Tuning a minibinder against a cupin domain

The target is a cupin type-2 domain-containing protein from Pseudomonadota, and the sequence here may be just one domain of it. The site lies mostly on beta strands, taking in the N-terminal stretch and nearby parts of the fold.

Target sequence: MKTAQFEAIRLVLPANTEIPAHQVPGNITLHCLEGEVELDIAPTRIRLKADQWTYLDGGASHGVRAIVDTALLLTIFLDGRGASNSNL

Starting binder: MKIKIFMIRIFLELVFDEEDDSYWLKITVEAYGEDGKRIYYRESYIKVDKNFTLREFYRILLKILKEVLQ

Computed backbone of the complex, before any changes:
Amino acid sequence: MKTAQFEAIRLVLPANTEIPAHQVPGNITLHCLEGEVELDIAPTRIRLKADQWTYLDGGASHGVRAIVDTALLLTIFLDGRGASNSNL
Amino acid sequence: MKIKIFMIRIFLELVFDEEDDSYWLKITVEAYGEDGKRIYYRESYIKVDKNFTLREFYRILLKILKEVLQ
């Protein structure tokens, strides 16, 4: 079965919460809705302030650290290869 | 005691109906409290254009988030 599937997760991260670097099988967007996060996409680090977002190609390893209390929106684009449960 | 929403998951699936050549967006919304329990669940379908864009997808997503958080 091949269908276009999309998943979006809004997650509340208290200040200084850290999600260790991990990979997801799919293309994703990370959109900082409120607050500010630092993304570790080795060797690069990107800071997202409120209303900023970035796109990661499938398989890109990334870590997330909330600099202040943050609401983060993760969107995952699933192309019919089956979703991994490794999201966040 | 109030229940605070810790996480909202929105699952979107583009579905084609062969009987009338129409496209639908299946929308599943789940919200979870700090204790990890699901406190909100909704499934719905909306009819969409075959040229449905990612911009329209994102707009619908943000609208859903706003409605759940009210």

The structures and binding changes described here all come from computation, with nothing measured in the lab. The starting minibinder has 70 residues, and the prediction cannot place it on the target with confidence. Each step mutates the best design so far, the incumbent, and is compared with it. Mutations always refer to the binder.

Step 1. How's predicted binding affected by F6K+L61I?

Result: Positively, and this becomes the incumbent. A pose emerges in which K6, on the binder's first strand, forms a backbone hydrogen bond with target V12. On the helix, I61 rests against target A8 and L73, hydrophobic partners that suit isoleucine. The backbone bond needs no lysine in particular, and neither mutation can be credited alone.

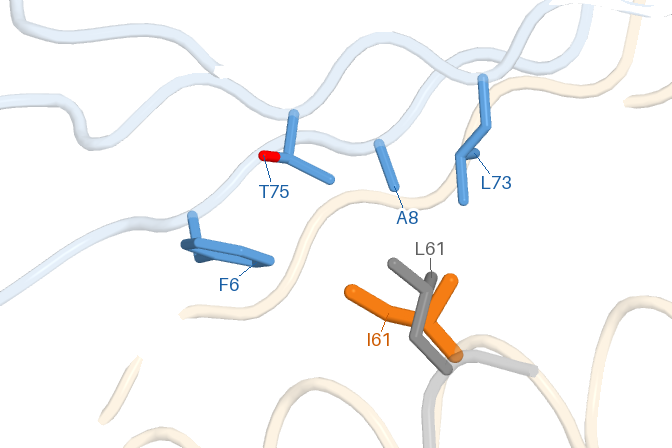
L61I near target F6, A8, L73 and T75, with the old side chain in gray, the new one in orange and target residues in blue. The close-ups each come from a single predicted structure, whose polar contacts are dashed; only those that persist from model to model count as bonds in the text.

Step 2. How does E34W alter the modelled interaction between binder and target?

Result: It is greatly enhanced, and the mutation stays. The loop glutamate had no lasting contact, whereas tryptophan lies against target V12 and P14. Binder K6 also gains contact with target L11. The likely reason for the gain is that a broad aromatic ring can cover these two nonpolar residues, which offer a charged glutamate little.

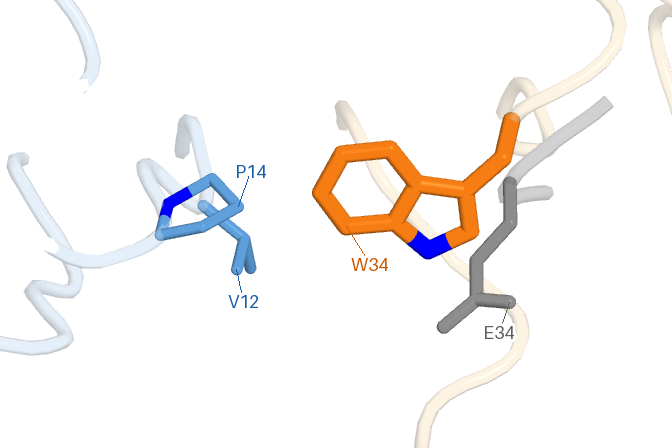
E34W with target V12 and P14.

Step 3. Is predicted binding lower or higher after K6R+F57N?

Result: Lower, so the incumbent stands. R6 keeps lysine's contacts with target L11 and V12, and N57 on the helix still touches target F6. Farther along the first strand, binder L14 loses its backbone hydrogen bond to target A4. Polar asparagine may be a poorer neighbor for an aromatic ring, though the arginine could also be responsible.

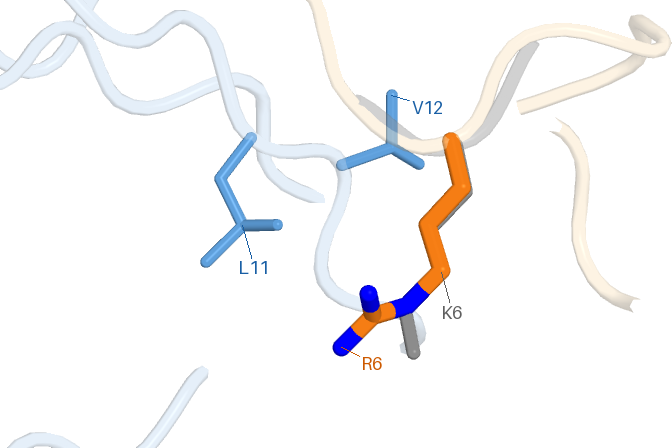
K6R with target L11 and V12.

Step 4. What does L54F+L65I do to predicted binding?

Result: It improves it, and both helix mutations are carried forward. L54 made no consistent contact, but the larger phenylalanine reaches target F77. I65 sits against target R10 and L73 just as leucine did, and binder F16 picks up target M1. The new aromatic pairing is a plausible source of the gain, although it is not tested alone.

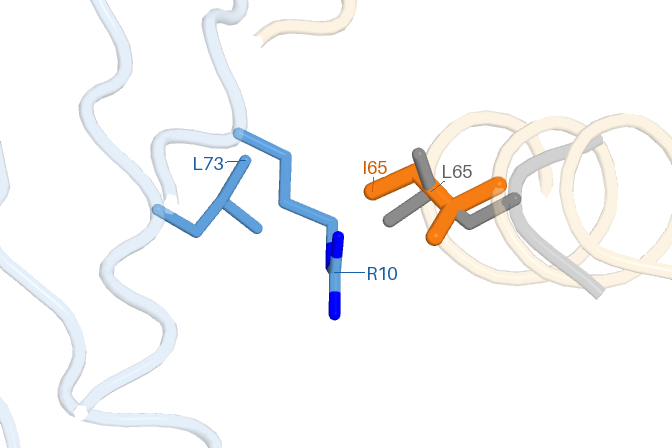
L65I with target R10 and L73.

Step 5. How does the E13P substitution change the predicted interaction?

Result: It is sharply diminished, and the mutation is dropped. E13, on the first strand, lay against target K2 and Q5, forming a salt bridge with the first and a hydrogen bond with the second. With proline, the binder can no longer be placed reliably. Proline offers neither polar interaction, and this incumbent may depend on them.

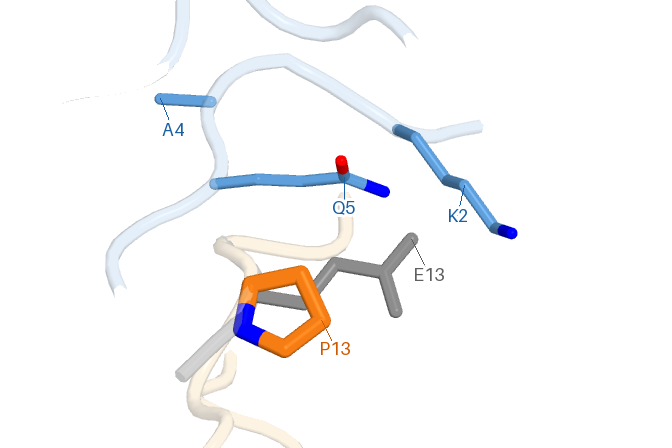
E13P laid onto the earlier design's pose, with target K2, A4 and Q5.

Step 6. Is binding expected to be weaker or stronger after I8V+V15T?

Result: Neither; essentially the same, and the incumbent stays. Both mutations are on the first strand. V8 holds the backbone hydrogen bond to target R10 but gives up isoleucine's packing there. T15 settles against target M1 and K2, where valine only grazed M1, while binder F16 loses its packing on M1. These small trades may cancel.

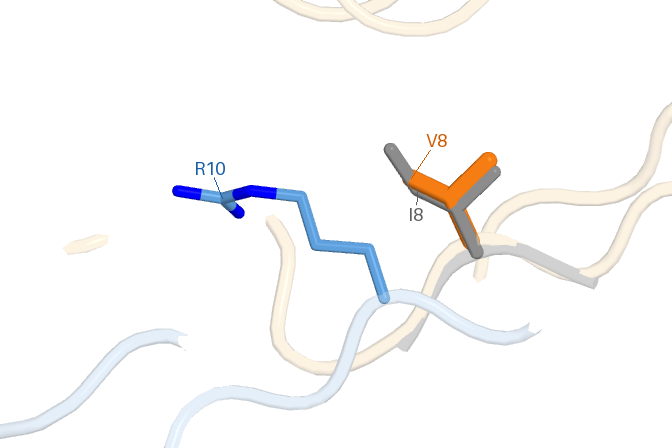
I8V with target R10.

Step 7. How's modelled binding affected by F11L+F16S?

Result: It isn't, really, and neither mutation is kept. F11 rested on target E7, whereas leucine only brushes Q5, F6 and E7. S16 loses the ring's contact with target M1 but retains the backbone hydrogen bond to it. These two strand positions appear not to need their aromatic rings.

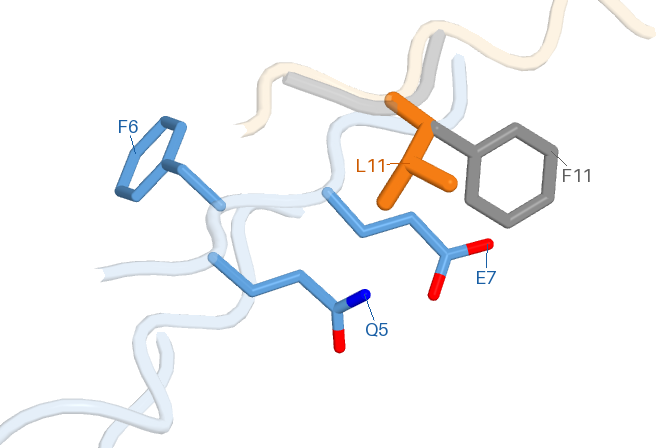
F11L with target Q5, F6 and E7.

Step 8. How does E13R+Y58V alter the computed interaction?

Result: It is greatly diminished, so the incumbent holds. R13 touches target T3 in place of glutamate's links to K2 and Q5. On the helix, Y58 hydrogen-bonded to target H31 and packed against H31, L73 and T75, while valine makes no lasting contact. The pose shifts, and binder L14 loses a backbone hydrogen bond to target T3, as F16 loses its packing on target M1. Reversing the charge near K2, removing tyrosine's ring and hydroxyl, or both could explain the drop.

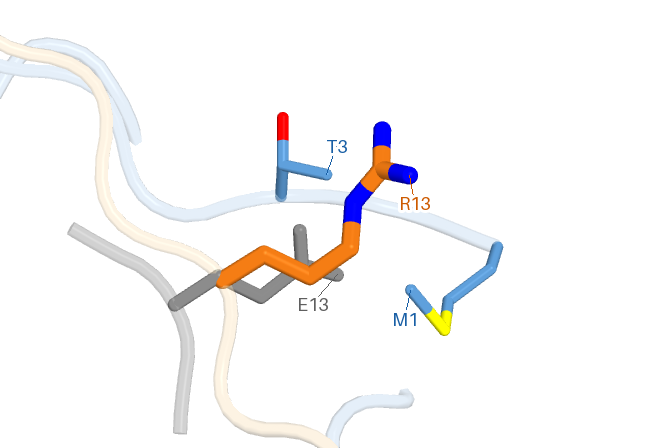
E13R with target M1 and T3, the old binder laid onto the new pose.

Step 9. Is predicted binding lower or higher after E30N+F57L?

Result: Higher, making this the new incumbent. Position 30, on the second strand, has no regular target contact before or after. F57 had no steady contact in the outgoing incumbent, but leucine nestles against target F6, while binder Y58 loses touch with target T75. Leucine may fit better beside the ring, though an indirect effect of N30 remains possible.

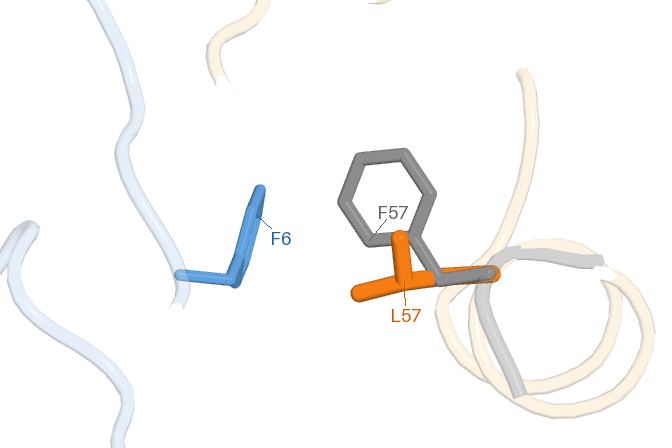
F57L with target F6.

Step 10. What happens to predicted binding with M7V+L57R?

Result: It falls, and both mutations are discarded. On the first strand, methionine lay across target I9 and L11, whereas the shorter valine only skims I9, R10 and L11. R57 still contacts target F6 but brings a charge beside it. Binder Y58 regains target T75 and binder I61 reaches target F6, while binder E13 loses target Q5. Either mutation could weaken the hydrophobic fit, and step 3 also fared worse with a polar residue at 57.

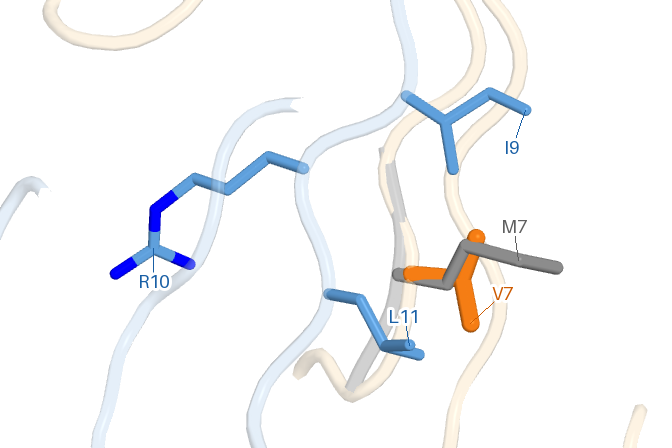
M7V with target I9, R10 and L11.

Step 11. How does E13P+L14V change the modelled interaction?

Result: It leaves it about the same, and the incumbent remains. P13 lightly brushes target A4, Q5 and F6. V14 keeps the backbone hydrogen bond to target A4 and adds packing on F6, and binder M1 gains contact with target E34 and T70. Why is proline tolerated now, unlike in step 5? In this incumbent E13 merely rests on Q5, so there may be less to lose, although V14 could also be compensating.

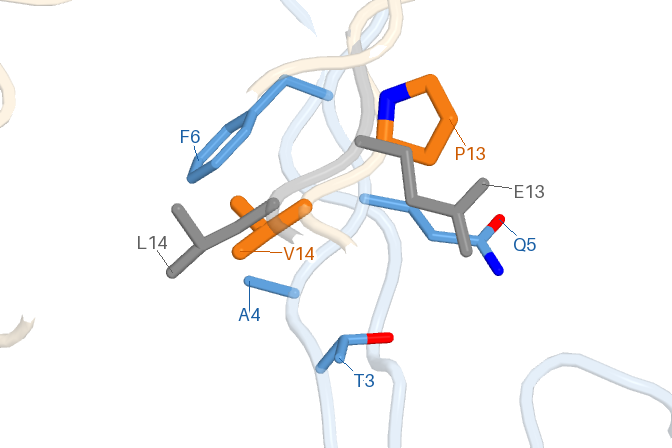
L14V and E13P with target T3, A4, Q5 and F6.

Step 12. Is binding expected to be weaker or stronger after L14V+S22A?

Result: Neither, so nothing is carried forward. V14 preserves the backbone bond to target A4 and now packs against that residue too. Position 22, on the second strand, makes no lasting target contact as serine or alanine. The extra packing brings no evident benefit.

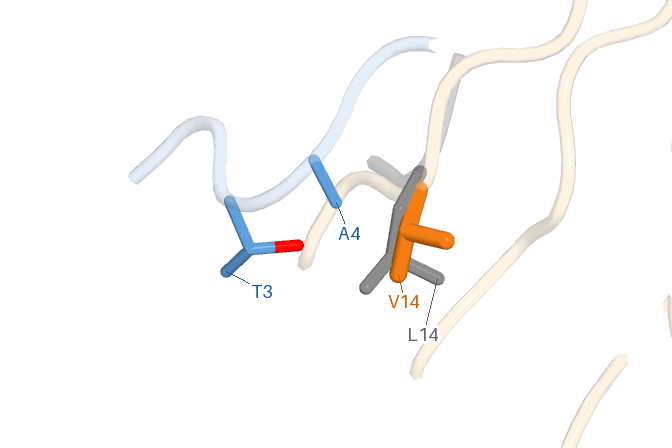
L14V with target T3 and A4.

Step 13. How's predicted binding affected by I5V+F52P?

Result: Hardly at all, and the incumbent stays. Both positions lie in loops. Residue 5 only grazes target R10 and V12 in either form, and residue 52 has no steady contact. Binder Y58 gains target T75 while binder I3 loses target V12. The mutated side chains probably sit too far out to matter much.

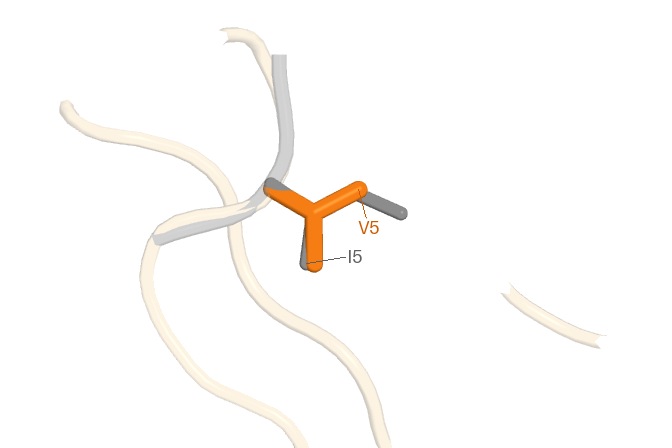
I5V, with no target residue close enough to be drawn.

Step 14. How does L14V+R42D alter the predicted interaction?

Result: It is effectively unaltered, and the pair is set aside. V14 again packs on target A4 and keeps its backbone bond there. R42D reverses a charge on the third strand, but neither residue engages the target, which probably explains why so drastic a swap is tolerated.

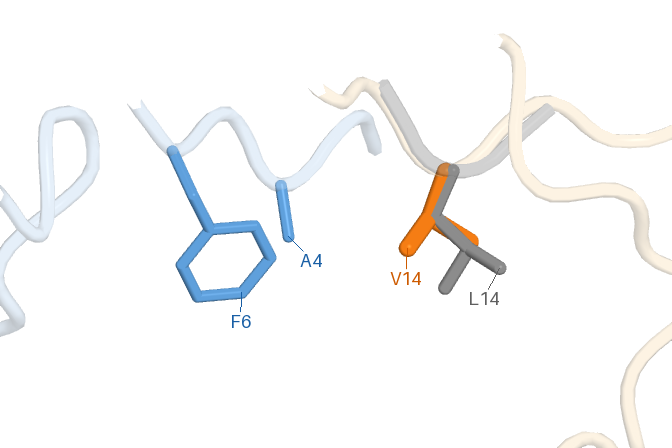
L14V with target A4 and F6.

Step 15. Is modelled binding lower or higher after L14V alone?

Result: Neither; much the same, and leucine stays. Valine keeps the backbone bond to target A4, packs against it and adds a backbone hydrogen bond to target T3. Binder F11 also reaches target G82. More contacts need not mean a better design: what seems to count here is the backbone pairing that both residues provide.

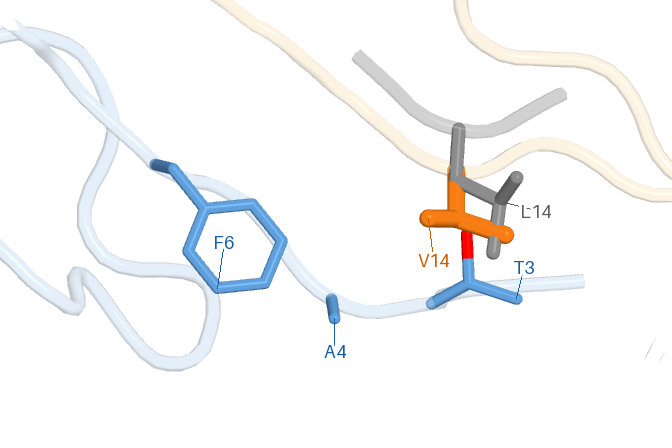
L14V with target T3, A4 and F6.

Step 16. What does I3L+E13Y do to predicted binding?

Result: Very little, and the incumbent is retained. In the N-terminal loop, I3 rested on target V12, which leucine only just reaches. Y13 lies against target Q5 as glutamate did. This again suggests that position 13 is permissive when it has no salt bridge or hydrogen bond to lose.

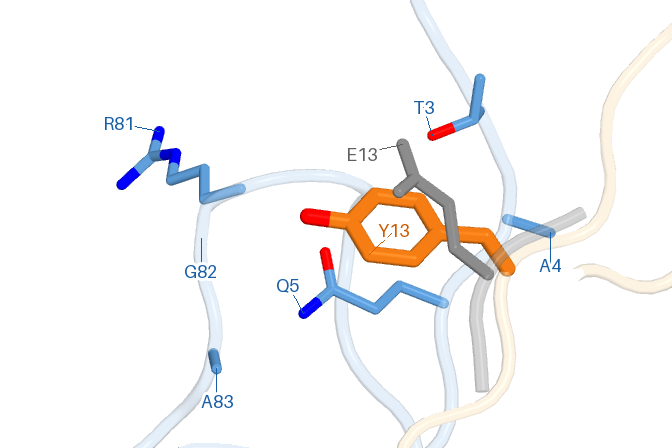
E13Y with target T3, A4, Q5, R81, G82 and A83.

The best design overall is the one from step 9, carrying F6K+E30N+E34W+L54F+F57L+L61I+L65I. Its interface is confidently modelled, and it is predicted to bind far better than the start.

Final binder: MKIKIKMIRIFLELVFDEEDDSYWLKITVNAYGWDGKRIYYRESYIKVDKNFTFRELYRIILKIIKEVLQ

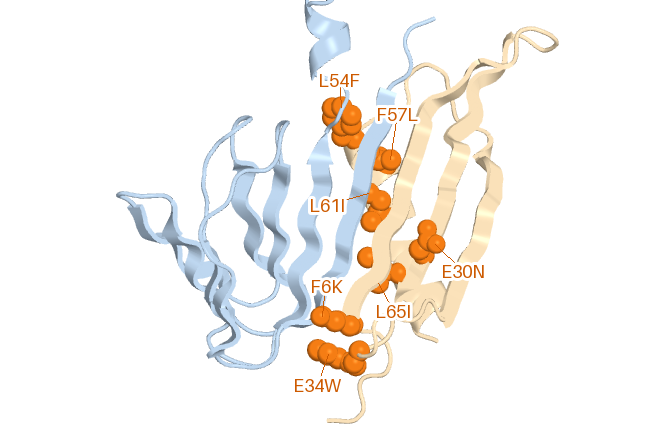
The whole final complex, with the target in pale blue, the binder in pale orange and the side chains that differ from the start as orange spheres.

So what does this target want? The predictions favor a binder strand that pairs with its N-terminal strand, with backbone hydrogen bonds from binder K6, I8, I10, L12 and L14 to target V12, R10, A8, F6 and A4, respectively. Along that strand, binder M7 covers target I9 and L11, and binder R9 forms a salt bridge with target E7. Positions 8, 11 and 14 to 16 tolerate the smaller or similar side chains tried.

Beside the strand, the predictions favor hydrophobic cover. The clearest case is a large aromatic at binder position 34, over target V12 and P14. The helix supplies F54 against target F77, L57 against F6, I61 against A8 and L73, and I65 against R10 and L73, while binder Y58 both packs on and hydrogen-bonds to target H31. Support for these helix residues comes only from paired mutations.

With the same caveat, the predictions argue against polar or charged residues at binder position 57 and against shrinking M7 or Y58. They also argue against replacing binder E13 in a design where it bonds with target K2 and Q5.